The target is a DUF4286 domain-containing protein.

Target sequence: MYIYNVTINVEEEVHDKWLSWMKETHIPDMLATGKFTGAKMCKVIIEEEMGGVTYSVQYSTPNKETLDVYYKDDADKLRQEANKLFAGKFVAFRTELEVIGEAVLTPAKK

Starting minibinder: EKEIYKKVKELLRENGGDFESPTELFEAVMAAFKELEGGLSDEEIREKAKEASRAYFSPISFIFENLFR

All structures and outcomes here are computed predictions of the interface, not measurements.

## Variant 1

Q: With the starting binder as the baseline, what do Tyr56His and Ser58Asp do?

A: The variant ranks about the same, and neither edit is kept. His56 preserves the tyrosine's contact with target Met50 and adds a hydrogen bond to the backbone of target Glu49. Asp58, like the serine, rests against target Ile46. The extra bond brings no net gain.

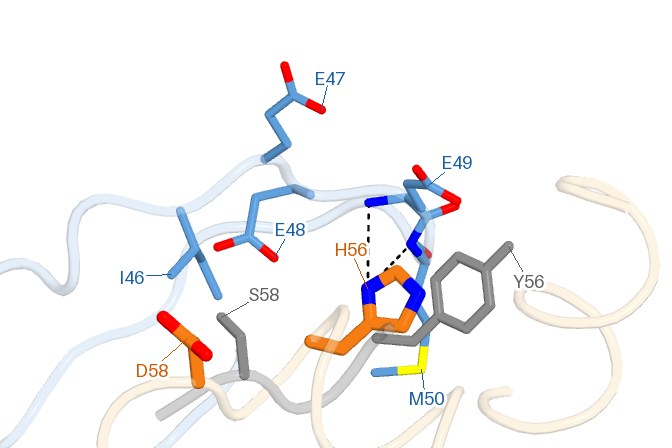
Tyr56His and Ser58Asp near target Ile46, Glu49 and Met50, with old side chains gray, new ones orange and target residues blue. Only one of the repeated predictions is pictured each time, with dashes for its possible hydrogen bonds; the text goes by what most predictions agree on, which may be fewer bonds.

## Variant 2

Q: How does the binder fare with Lys2Arg, Leu12Phe, Arg13Asn and Ile60Val?

A: It ranks worse and cannot be placed reliably on the target. In the baseline's first helix, Leu12 touches target Val91, while Arg13 forms a salt bridge with target Glu11 and lies along target Gly88 to Phe90. A short, neutral asparagine cannot keep that charge pair, and phenylalanine may crowd its site, but no single cause is isolated.

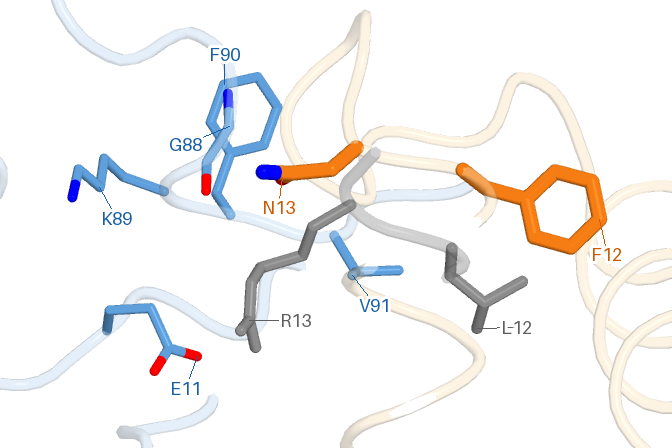
Arg13Asn and Leu12Phe, overlaid on the baseline pose, near target Glu11, Lys89 and Val91.

## Variant 3

Q: What follows from Phe19Met and Leu25Lys?

A: The design ranks worse, with no dependable binding arrangement. Binder Phe19 normally reaches from a loop to target Val91 and Phe93, and binder Leu25 meets the same Phe93 from the second helix. Removing a ring and introducing a charge probably suits this hydrophobic strand surface poorly.

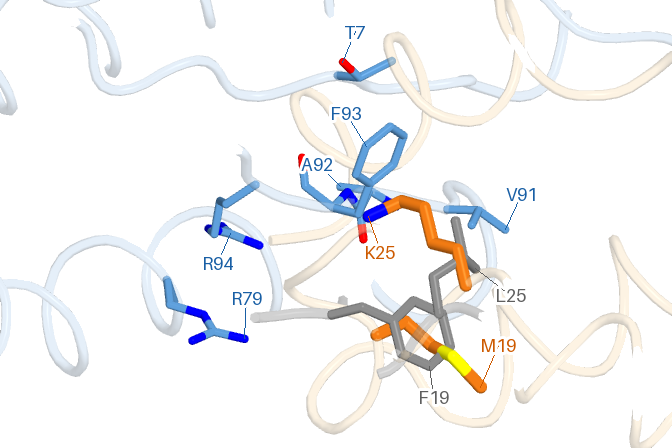
Phe19Met and Leu25Lys, overlaid on the baseline pose, beside target Val91 to Arg94.

## Variant 4

Q: What about Tyr5Phe with Asp18Asn?

A: This pair ranks worse, leaving the binder's position uncertain. Binder Tyr5 contacts target Met50, which phenylalanine could also do. Asp18, in the binder's loop, forms salt bridges with target Arg79 and Arg94. Asparagine has a similar shape but no charge, making it the likelier cause.

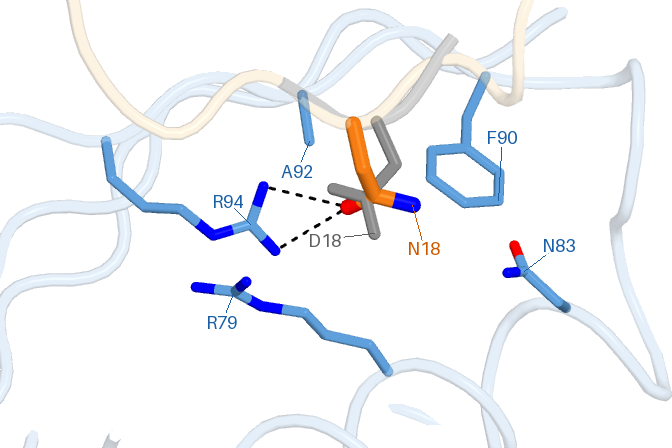
Asp18Asn with target Arg79, Phe90 and Arg94.

## Variant 5

Q: Where do Lys2Arg, Asp18Ser, Phe19Leu and Leu25Ile leave the design?

A: It ranks worse, and no convincing complex emerges. Serine gives up the charge facing target Arg79 and Arg94, while leucine offers target Val91 and Phe93 less surface than binder Phe19 does. Either loss could matter, as could the other edits.

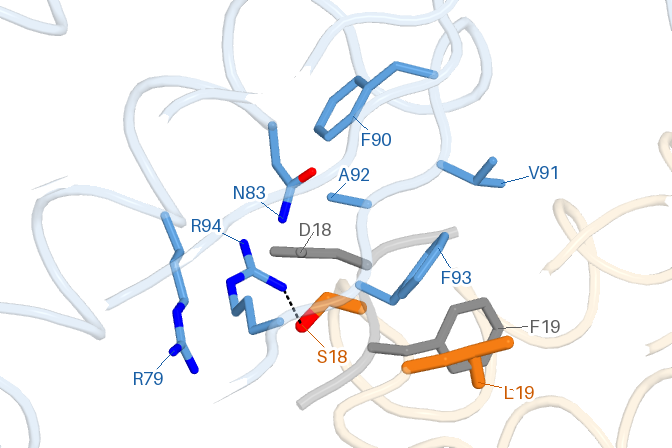
Phe19Leu and Asp18Ser with target Arg79, Val91, Phe93 and Arg94.

## Variant 6

Q: What is the effect of Tyr5Phe, Phe33Val, Pro59Asn and Ile63Val?

A: The ranking hardly moves, so the baseline stays. Binder Phe5 only grazes target Met50, and Asn59 keeps the proline's contacts with target Val44 and Ile46 but not Thr7. Neither new valine touches the target steadily. Since Tyr5Phe is tolerated here, suspicion in variant 4 falls more firmly on Asp18Asn.

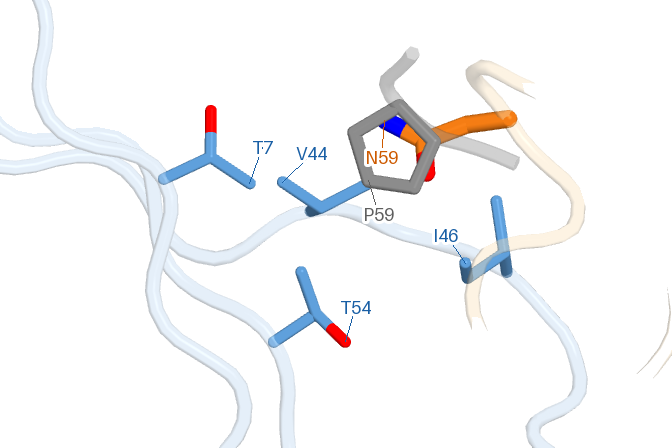
Pro59Asn with target Thr7, Val44 and Ile46.

## Variant 7

Q: How do Lys2Gln and Phe19Val compare with the baseline?

A: They rank worse, without a trustworthy pose. Binder Lys2 merely brushes target Glu49, whereas binder Phe19 covers target Val91 and Phe93 and hydrogen-bonds through its backbone to target Ala92 and Arg94. Valine is probably too small to fill the ring's place.

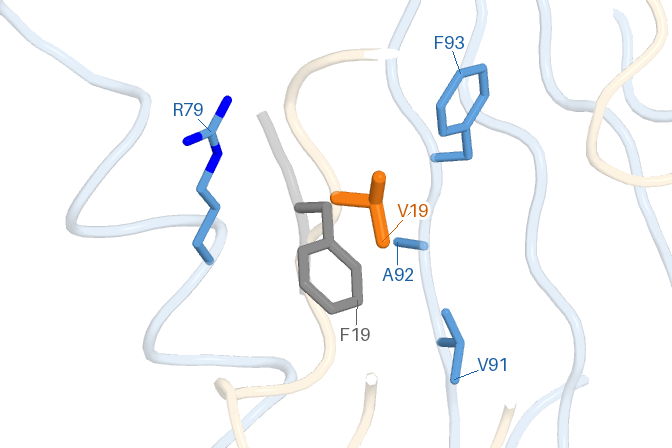
Phe19Val with target Val91, Ala92 and Phe93.

## Variant 8

Q: What happens with Lys9Arg, Pro59Leu, Ile60Arg and Ile63Phe?

A: The result is roughly a tie, and the edits are dropped. Arg9 retains the lysine's salt bridge to target Glu11 but loses its hydrogen bond to target Asn9. Binder position 60 leaves target Phe93, and Phe63 makes no steady contact. Possibly in compensation, binder Leu59 moves onto Phe93, and binder Phe57 reaches target Asn9 and Val91.

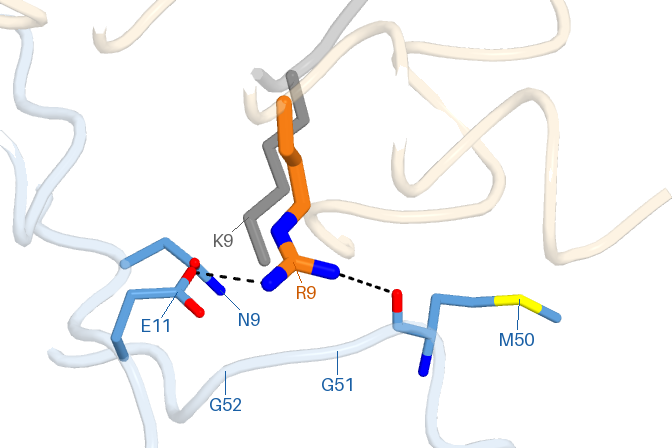
Lys9Arg with target Asn9, Glu11, Met50 and Gly51.

## Variant 9

Q: What do Lys2Arg and Ile60Val do as a pair?

A: They rank about level with the baseline, which is retained. Arg2 touches target Met50, and the smaller Val60 still reaches target Phe93. This points to Leu12Phe, Arg13Asn or both as the trouble in variant 2.

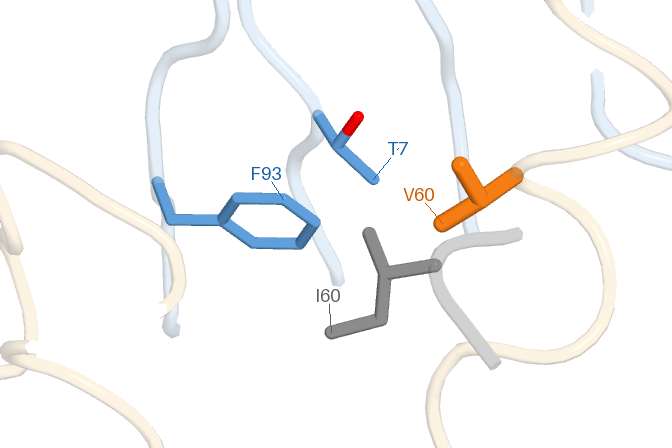
Ile60Val with target Thr7 and Phe93.

## Variant 10

Q: How does the design respond to Lys2Arg, Gly17Pro, Pro22Asn and Ser58Arg?

A: It ranks worse, and its placement is unresolved. Binder Gly17 normally shares a backbone hydrogen bond with target Ala92, a pairing that rigid proline may distort. The edits also replace Pro22, which sits against target Phe93 and Thr95, with a polar residue, and put a charge near target Ile46. Their effects cannot be separated.

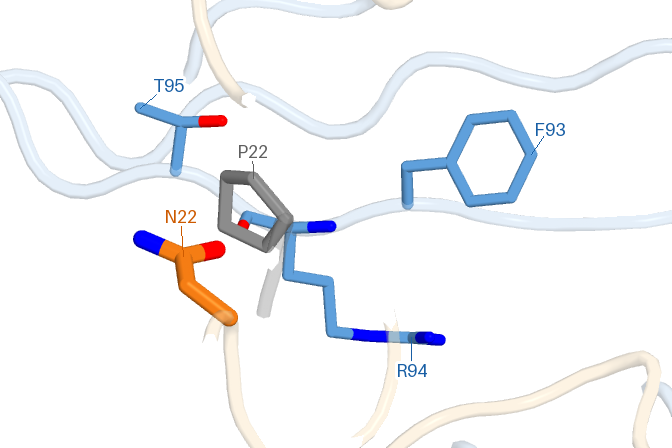
Pro22Asn with target Phe93, Arg94 and Thr95.

## Variant 11

Q: What comes of Ser21Ala and Pro59Lys?

A: The variant ranks worse, with no reliable fit. Binder Ser21 only skims target Phe93 and Arg94, though its hydroxyl may stabilize the start of the binder's second helix. Binder Pro59 faces target Thr7, Val44 and Ile46, a largely nonpolar patch that may accept neutral asparagine or leucine more readily than lysine.

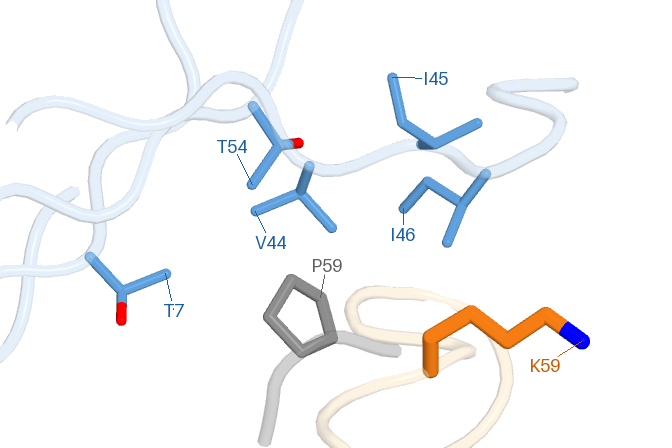
Pro59Lys, overlaid on the baseline pose, near target Thr7, Val44 and Ile46.

## Variant 12

Q: And Tyr5Glu together with Glu20Ile?

A: These rank worse, and the predicted complex is uncertain. Isoleucine cannot reproduce the salt bridge from binder Glu20 to target Arg79, and glutamate replaces the ring beside target Met50 with a charge. Both are plausible mismatches.

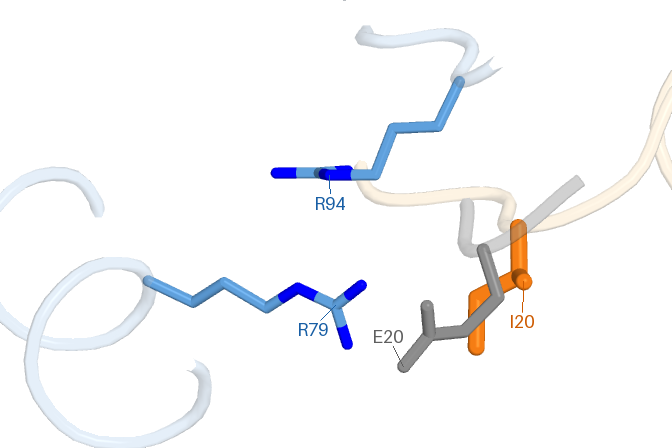
Glu20Ile with target Arg79 and Arg94.

## Variant 13

Q: How do Tyr56Leu and Ile60Met fare?

A: The variant ranks better and becomes the baseline. Leu56, in the binder's third helix, still meets target Met50, and Met60, in the following loop, still meets target Phe93. The unedited binder Phe57 gains contact with target Val91. The new side chains may let this segment settle more snugly, though neither is tested alone.

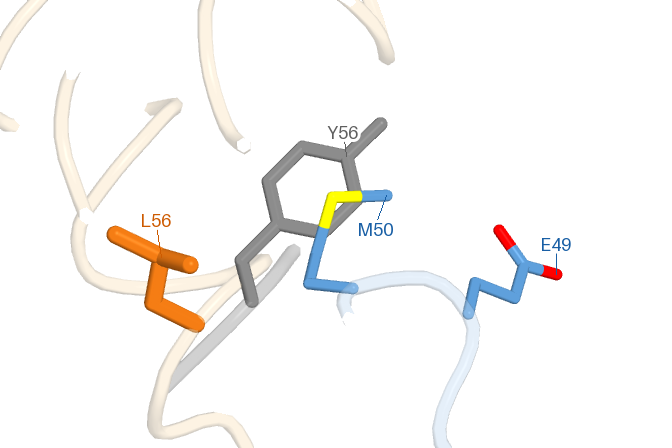
Tyr56Leu with target Glu49 and Met50.

## Variant 14

Q: What happens on adding Lys2Arg, Arg13Lys, Ser58Pro and Pro59Asn?

A: The design ranks far better, and all four edits carry forward. Lys13 preserves the salt bridge to target Glu11 while losing contact with target Phe90. Pro58 meets target Ile46, whereas the baseline's serine has no steady contact, and Asn59 stays on target Val44. Binder Phe57 gains target Thr7 and Asn9, and binder Ala55 replaces Leu56 against target Met50.

Shifting the proline may reshape the loop and seat Phe57 more fully, but the credit belongs to the whole set. The gain comes even though binder position 2 loses the salt bridge to target Glu49 and the Met50 contact it has in variant 13.

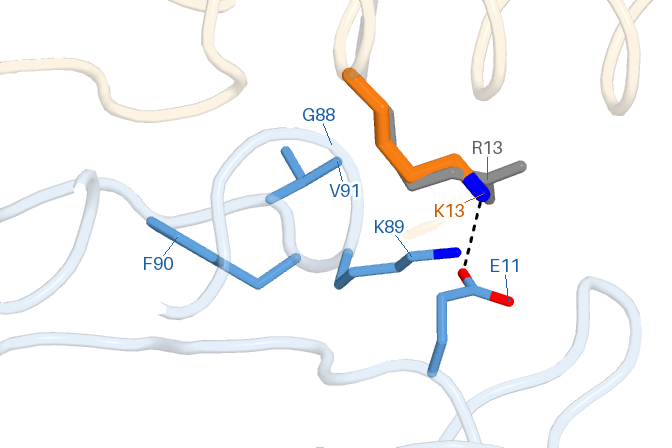
Arg13Lys with target Glu11 and Gly88 to Val91.

## Variant 15

Q: What do Tyr5Phe and Phe62His do to this baseline?

A: Together they rank better, and both are kept. Binder Phe5 lies against target Met50 just as the tyrosine does, and position 62, in the binder's fourth helix, has no steady target contact before or after. The contacts do not explain the gain.

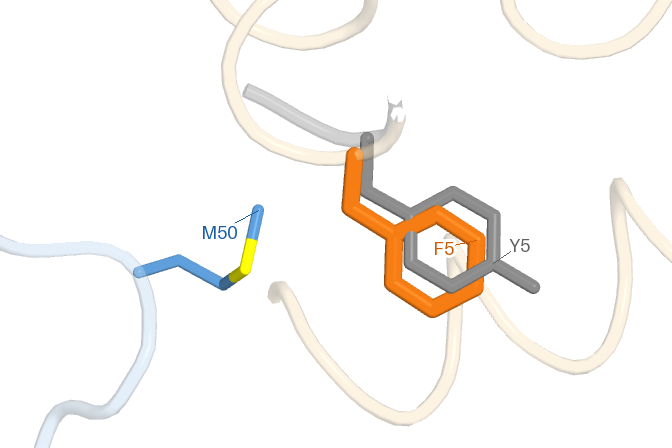
Tyr5Phe with target Met50.

## Variant 16

Q: Where do Phe5Leu, Lys9Gln, Gly16Asp and Glu20Asp take the design?

A: It ranks far worse, so the baseline stands. Gln9 loses the lysine's salt bridge to target Glu11 and its hydrogen bonds to target Asn9 and the backbone of Met50 and Gly51. Binder Glu10 now lies near the like-charged Glu11, and binder Ala55 and Phe57 lose target Met50 and Thr54, respectively.

By contrast, Leu5 keeps target Met50, Asp20 keeps the bridge to target Arg79, and Asp16 adds a hydrogen bond to target Asn83. Lys9Gln is therefore the leading suspect, though it is not isolated.

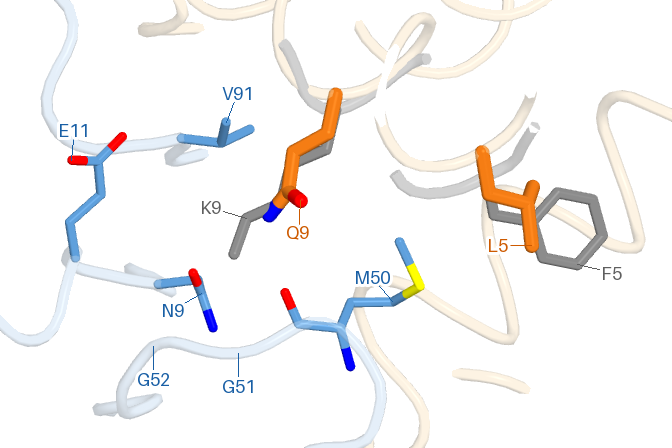
Lys9Gln and Phe5Leu with target Asn9, Glu11, Met50 and Gly51.

## What the target wants

The best design is variant 15, which ranks far better than the start and has a confidently predicted interface. It carries Lys2Arg, Tyr5Phe, Arg13Lys, Tyr56Leu, Ser58Pro, Pro59Asn, Ile60Met and Phe62His.

Final sequence: EREIFKKVKELLKENGGDFESPTELFEAVMAAFKELEGGLSDEEIREKAKEASRALFPNMSHIFENLFR

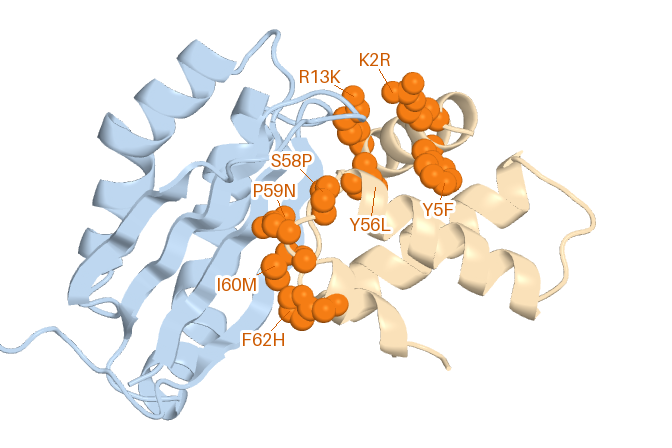
The final complex, with the target pale blue, the binder pale orange and side chains that differ from the start as orange spheres.

The predictions favor a binder loop whose Gly17 and Phe19 pair with the backbone of target Ala92. Around it, they favor complementary charges: acidic residues at binder 18 and 20 for target Arg79 and Arg94, and basic ones at binder 9 and 13 for target Glu11.

They also favor hydrophobic cover over target Val91 and Phe93, supplied by binder Leu12, Phe19, Pro22, Leu25, Phe57, Met60 and Phe64. In the best design, binder Phe5 and Ala55 rest on target Met50, while binder Pro58 and Asn59 meet target Ile46 and Val44.

Because the edits come in groups, the cautions are inferences. On the binder, avoid neutralizing positions 9, 13, 18 or 20, shrinking Phe19, disturbing Gly17 and Pro22, or placing a charge at 5, 25 or 59.